Interface chemistry of a minibinder designed against a VapC family toxin

The target is a VapC family toxin of a type II toxin-antitoxin system.

Target sequence: MNVLIDSCGWIEYFGKGPKINEYASFIDNANPKNYYTPSIVLYEVYKKIKKELSDEKAMEACAYIVSYTSIVSLDEKVAFAAADLSSEYGLPMADAVIMATAIMYEATIVTSDKHFEKLDDVRFIGA

Starting minibinder sequence: QKPYEPYLIGEGTIEQQIALLEDMKSPIEALLKAAKARGDSEERIEILERLIRVLQKRIDRLKAQ

Co-folded model of the target and the binder:
Amino acid sequence: MNVLIDSCGWIEYFGKGPKINEYASFIDNANPKNYYTPSIVLYEVYKKIKKELSDEKAMEACAYIVSYTSIVSLDEKVAFAAADLSSEYGLPMADAVIMATAIMYEATIVTSDKHFEKLDDVRFIGA
Amino acid sequence: QKPYEPYLIGEGTIEQQIALLEDMKSPIEALLKAAKARGDSEERIEILERLIRVLQKRIDRLKAQ
């Protein structure tokens, strides 16, 4: 089973948010053989933690993600697929890139973002 | 191989914290070695080196406690 943890999931995990235990059941098993992280997710996590905590903690969080997942670049193939998905599903750019990456690697998206709630191959973690 | 214990950076005993930071460092060191062997860009090599330095800095501080 391949897995993609969305930015909100990583932020919840590192920020010790109220849903941390639900995300921990996926993140504690992270392995680069079957966990994939789009580079846009790395961008979002780094930016958020740097703003809210510190440069050092943002780098440590990114080191965690790089250590235990495979980073997927936004190349032409992902870009075209994401643009089509954005148009079809009305997704913001970042969510469309995440969805395109998940489809490419046959990964389940683990997320609390309602844009994904009704889509196939999503593990929605909600309130 | 990730040490088992549900875990956050900075949680657990000092030994558990060091063990995780060392476990995180190992895959990044392997990525760096591969990147150098391929002749990857200096920018990619610098990013990997920066990640390793951040982890080592935290390890060193924990060992000094």
């Amino acid at each position: 089973m391949n897995v993609l943890i969305d930015s909100c999931g990583w932020i919840e995990y590192f920020g010790k948010g109220p849903k941390i235990n639900e995300y921990a059941s996926f993140i504690d098993n992270a392995n680069p053989k079957n966990y994939y992280t789009p580079s846009i997710v790395l961008y979002e996590v780094y930016k958020k933690i740097k703003k809210e905590l510190s440069d050092e903690k943002a780098m440590e969080a990114c080191a965690y993600i790089v250590s235990y997942t495979s980073i997927v670049s936004l190349d032409e193939k992902v870009a075209f697929a994401a643009a089509d998905l954005s148009s079809e599903y009305g997704l913001p750019m970042a969510d469309a890139v995440i969805m395109a990456t998940a489809i490419m690697y046959e990964a389940t998206i683990v997320t609390s973002d309602k844009h994904f709630e009704k889509l196939d191959d999503v593990r929605f973690i909600g309130a | 191989q990730k040490p088992y214990e549900p875990y956050l950076i900075g949680e657990g005993t000092i030994e558990q914290q060091i063990a995780l930071l060392e476990d995180m460092k190992s895959p990044i060191e392997a990525l760096l070695k591969a990147a150098k062997a391929r002749g990857d860009s200096e920018e990619r090599i610098e990013i990997l080196e920066r990640l390793i330095r951040v982890l080592q800095k935290r390890i060193d501080r924990l060992k000094a406690q």

Nothing here has been tested at the bench; all structures and effects on binding are computed predictions.

The first candidate carries p.Ile9Val and p.Met24Arg, and computed binding goes down sharply from the starting design, which remains the reference. Binder Ile9 lies against target Glu60 and Tyr64, and binder Met24 against target Ala63, Tyr64 and Tyr68. The candidate cannot be placed reliably. Burying a charge in methionine's largely nonpolar site is plausibly costly, although the shorter valine may contribute.

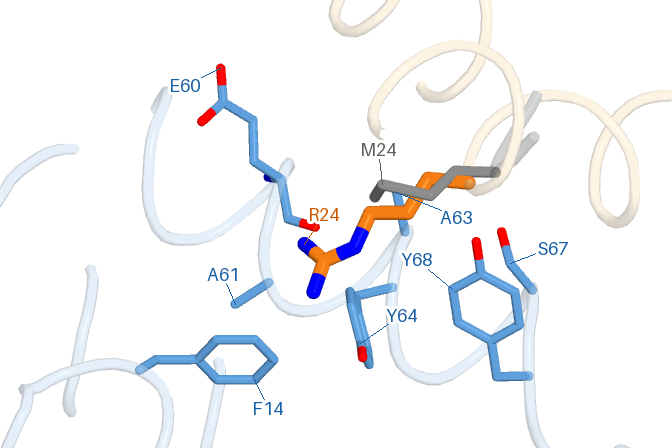
The p.Met24Arg change overlaid on the reference pose, with the old side chain gray, the new one orange and target residues, including Ala63, Tyr64 and Tyr68, blue. These views use one predicted model apiece and draw its polar contacts as dashes; the discussion ignores those that don't recur across predictions.

Combining p.Glu5Ala with p.Glu42Lys gives a predicted gain. Binder Glu5, in helix 1, has no stable partner, whereas alanine fits against target Asp28 and Tyr64 and hydrogen-bonds through its backbone to target Tyr13. Binder position 42 makes no lasting contact either way, so removing an acid near target Asp28 is the likelier, though unproven, explanation. Both changes enter the reference.

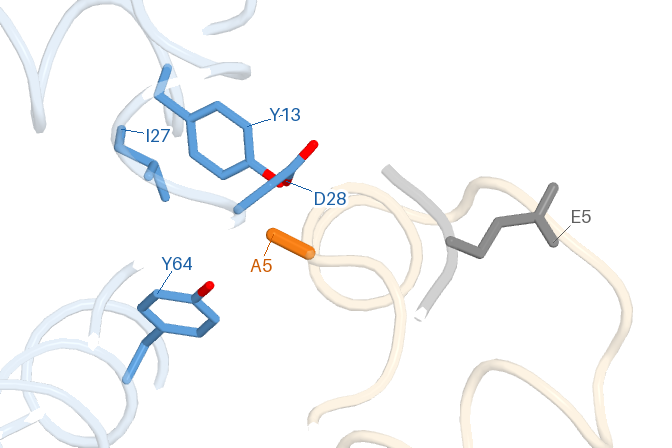
The p.Glu5Ala change near target Tyr13, Asp28 and Tyr64, with the previous binder overlaid on the new pose.

The pair p.Lys2Phe and p.Leu20Trp is predicted to be deleterious and is dropped. Binder Lys2 hydrogen-bonds to target Tyr64 and the backbone of target Asp28. Phenylalanine cannot donate these bonds and instead meets target Asn21 in a shifted pose. Binder Leu20 rests on target Tyr68, which tryptophan only grazes.

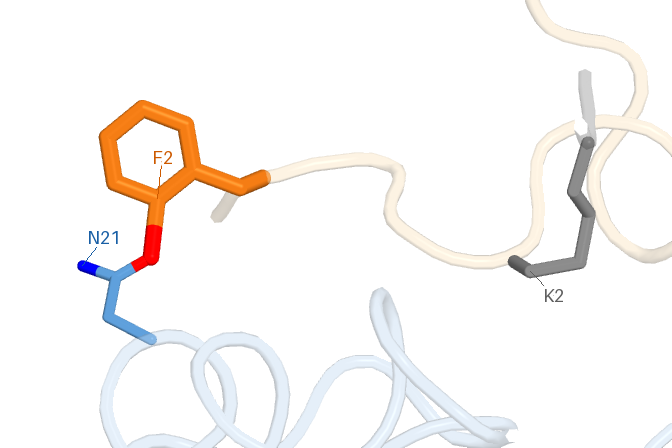
The p.Lys2Phe change beside target Asn21, with the previous binder overlaid on the new pose.

With p.Leu8Glu and p.Pro27Thr, predicted affinity falls and the reference stands. Binder position 8 exchanges contact with target Phe14 and Tyr64 for target Tyr13 and a salt bridge to target Lys16, while binder position 27 stays against target Ser67. An ion pair seems a poor substitute for leucine's hydrophobic fit.

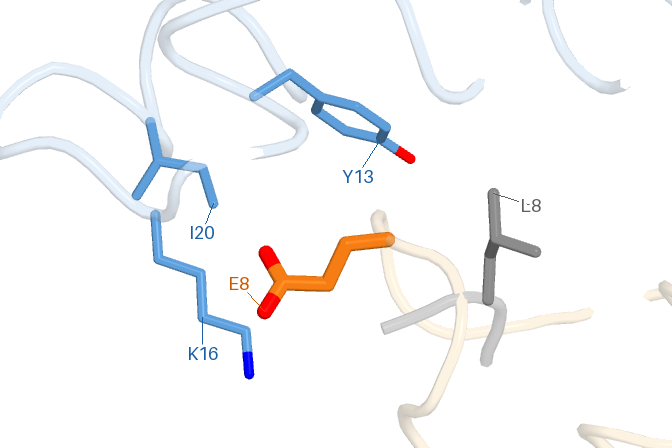
The p.Leu8Glu change near target Tyr13, Lys16 and Ile20, with the previous binder overlaid on the new pose.

Introducing p.Tyr4Pro and p.Pro6Ala yields a large predicted gain. Binder position 4 gives up most of its contact with target Asp28. Binder Pro6 only skims target Tyr13 and Asp28, but alanine forms a backbone hydrogen bond to that tyrosine. Moving the proline may free a backbone amide and favor the start of helix 1, though neither change is tested alone. This candidate becomes the reference.

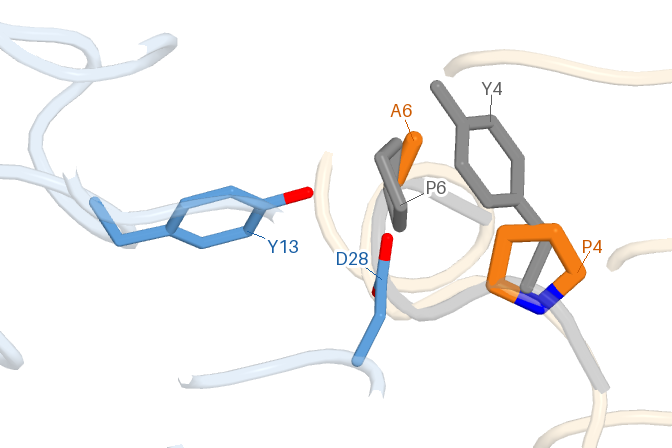
The p.Tyr4Pro and p.Pro6Ala changes with target Tyr13 and Asp28.

For p.Ile28Val with p.Leu55Phe, the predicted effect is strongly negative, and neither is kept. Binder Ile28 and Leu55 converge on target Ala63 from helices 2 and 3, with the isoleucine also touching target Ser67. No dependable pose emerges, perhaps because shrinking one side chain while enlarging the other spoils a close fit.

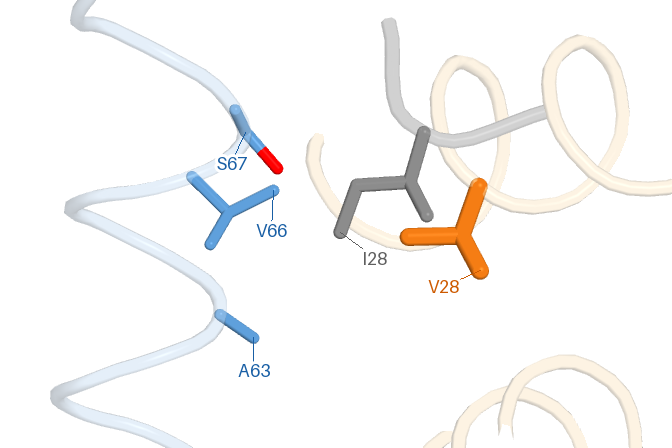
The p.Ile28Val change beside target Ala63, Val66 and Ser67.

Together, p.Lys2Arg and p.Pro27Lys are predicted to be neutral, leaving the reference in place. Binder Arg2 preserves lysine's hydrogen bonds to target Tyr64 and the target backbone at Ile27 and Asp28, adding another at Ala30. Binder Lys27 keeps proline's contact with target Ser67 and reaches target Tyr68. The added contacts bring no evident advantage.

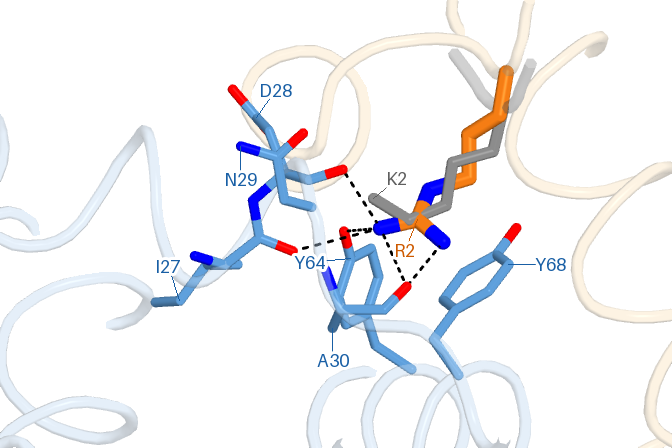
The p.Lys2Arg change with target Ile27, Asp28, Ala30, Tyr64 and Tyr68.

After p.Pro4Lys and p.Leu51Met, computed binding is about the same, and the reference is retained. Binder position 4 remains marginal to target Asp28. Binder Met51 covers target Met59, Ala63 and Val66, as leucine does, and adds target Cys62, suggesting that either aliphatic side chain suits this patch.

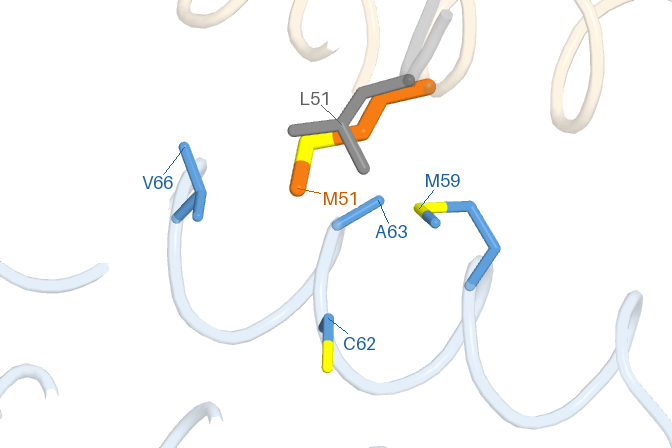
The p.Leu51Met change against target Met59, Cys62, Ala63 and Val66.

A candidate bearing p.Pro27Ser and p.Leu55Tyr shows a large predicted loss and is set aside. In the reference, binder Pro27 meets target Ser67 and binder Leu55 meets target Ala63; the new arrangement is too uncertain to describe. An aromatic ring at binder position 55 may again be too bulky, but serine could share responsibility.

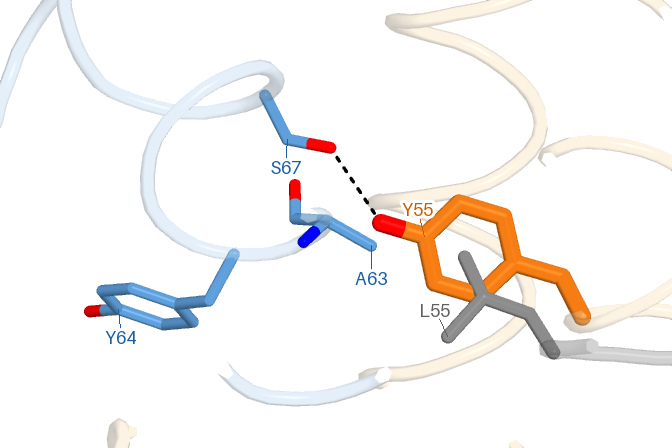
The p.Leu55Tyr change near target Ala63, Tyr64 and Ser67.

When p.Leu8Glu is paired with p.Arg61Leu, predicted affinity falls steeply, so the reference holds. Binder Leu8 sits against target Phe14, Glu60 and Tyr64, and binder Arg61 forms a salt bridge with target Glu56. The candidate has no trustworthy pose, plausibly because it both charges a hydrophobic contact and removes an ion pair.

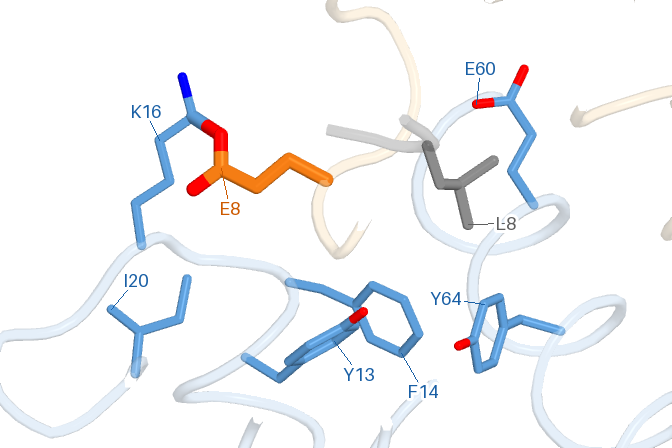
The p.Leu8Glu change among target Tyr13, Phe14, Lys16, Glu60 and Tyr64.

The changes p.Ala6Leu and p.Ile47Met produce a predicted loss and are not carried forward. Binder Leu6 retains alanine's backbone bond to target Tyr13 and also leans on that residue, while binder position 47 has no persistent contact before or after. Binder Ile9 loses touch with target Tyr13, but the contacts offer no clear explanation.

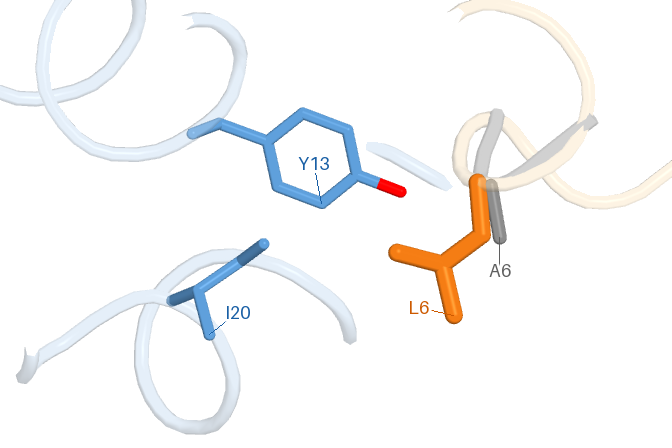
The p.Ala6Leu change beside target Tyr13 and Ile20.

With p.Ala5Glu and p.Arg61Lys, computed binding goes down markedly, and both are discarded. Binder Glu5 loses alanine's contacts with target Tyr13, Asp28 and Tyr64, consistent with repulsion between acids. Binder Lys61 hardly reaches target Glu56, arginine's salt-bridge partner, so positive charge alone may not suffice there.

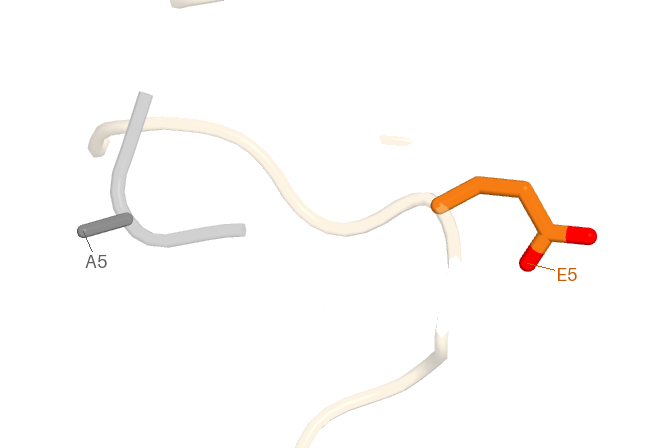
The p.Ala5Glu change, with the previous binder overlaid on the new pose and no target residue near enough to draw.

The combination of p.Ala5Thr and p.Pro27Val is predicted to be strongly deleterious, and the reference stays. Binder Thr5 keeps alanine's contacts, touches target Ile27 and adds hydrogen bonds to target Asp28 and Tyr64; binder position 27 still meets target Ser67. These contacts do not explain the result, although binder Lys2 and Met24 lose hydrogen bonds to target Ile27 and Tyr68, respectively.

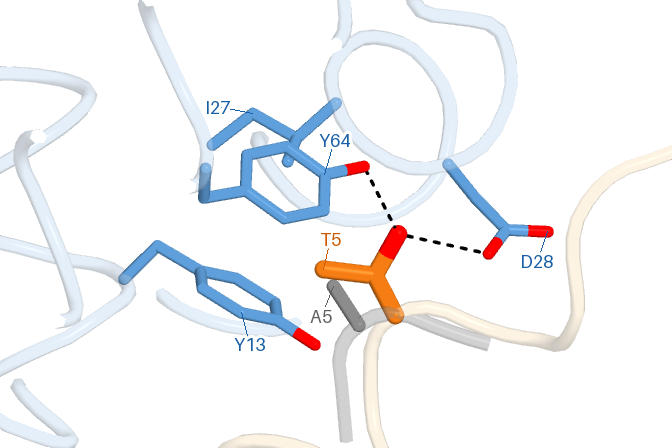
The p.Ala5Thr change among target Tyr13, Ile27, Asp28 and Tyr64.

Pairing p.Pro27Lys with p.Leu51Met leaves predicted affinity essentially level, and neither is adopted. Both positions keep their partners, with binder Lys27 extending to target Tyr68 and binder Met51 to target Cys62. As before, these longer side chains appear to be tolerated.

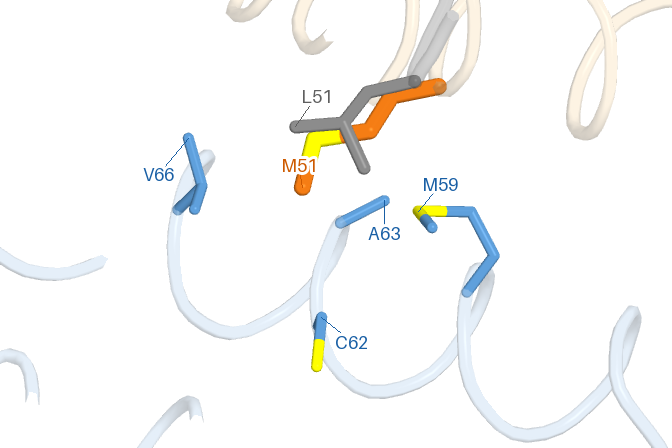
The p.Leu51Met change with target Met59, Cys62, Ala63 and Val66.

For p.Leu20Phe and p.Arg61Lys, the result is a large predicted loss, and the reference is unchanged. Binder Phe20 settles against target Tyr64, which leucine only brushes, while binder Asp23 loses its hydrogen bond to target Tyr68. Binder Lys61 again fails to maintain the salt bridge to target Glu56, suggesting that arginine's reach matters.

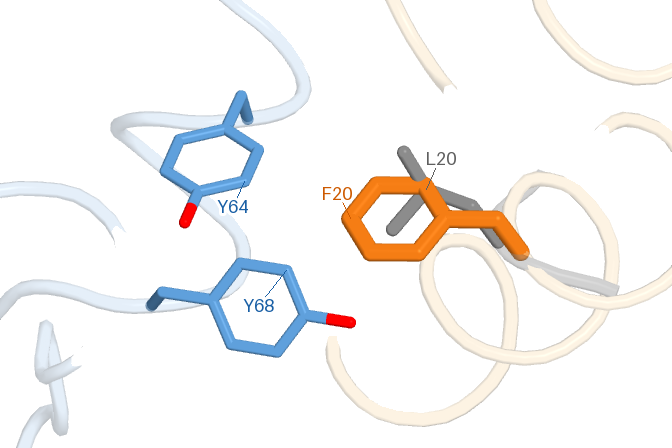
The p.Leu20Phe change beside target Tyr64 and Tyr68.

With p.Met24His and p.Pro27Gln, both in helix 2, predicted affinity falls far below that of the reference, which is kept. Binder Met24 nestles among target Ala63, Tyr64 and Tyr68, and binder Pro27 touches target Ser67, but their replacements cannot be positioned with any certainty. Histidine, like arginine earlier, may be too polar for methionine's site, though glutamine could also play a part.

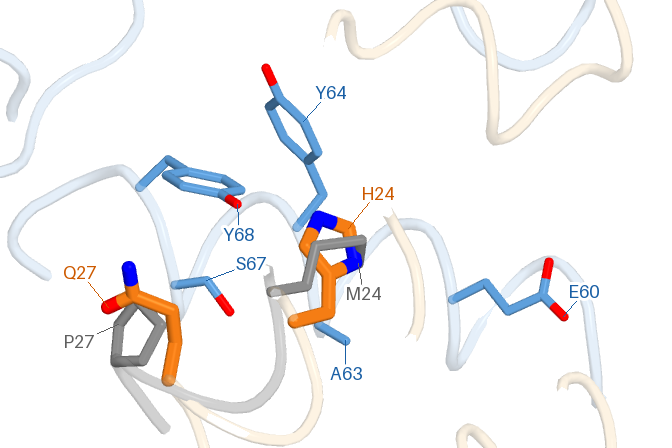
The p.Met24His and p.Pro27Gln changes near target Ala63, Tyr64, Ser67 and Tyr68.

Applying p.Arg50Ile and p.Arg58Leu has a negative predicted effect, and neither is retained. Binder Arg50 lies along target Met59, which isoleucine scarcely reaches. Binder Leu58 touches target Glu56 and Glu60 but cannot replace arginine's salt bridge to the latter; a nonpolar side chain probably suits this acidic surface poorly.

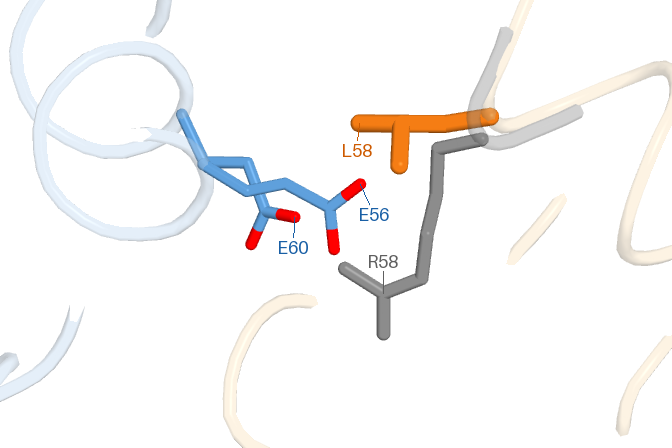
The p.Arg58Leu change beside target Glu56 and Glu60.

The best design overall is the fifth candidate, which carries p.Tyr4Pro, p.Glu5Ala, p.Pro6Ala and p.Glu42Lys. It shows a large predicted gain over the start, and its interface is modelled with confidence.

Final minibinder sequence: QKPPAAYLIGEGTIEQQIALLEDMKSPIEALLKAAKARGDSKERIEILERLIRVLQKRIDRLKAQ

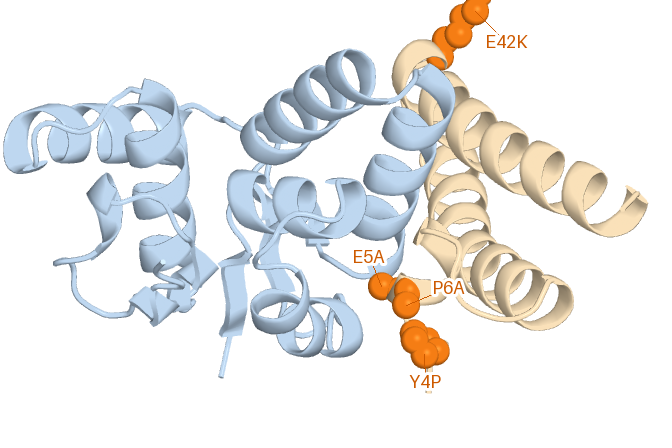
The whole final complex, with the target pale blue, the binder pale orange and the side chains that differ from the start as orange spheres.

Against this target, the predictions favor a nonpolar center: binder Leu8 and Ile9 at target Phe14, and binder Met24, Ile28, Leu55 and leucine or methionine at position 51 around target Ala63. Near target Tyr13, they favor alanine at binder positions 5 and 6. At the edges, they prefer lysine or arginine at binder position 2 to bond with the target backbone, and arginines at binder positions 58 and 61 to pair with target Glu60 and Glu56. Because every change is tested in a pair, individual effects remain inferred, but the predictions argue against acids at binder positions 5 and 8, polar replacements at 24, aromatic rings at 2, 20 and 55, and even the conservative lysine at 61.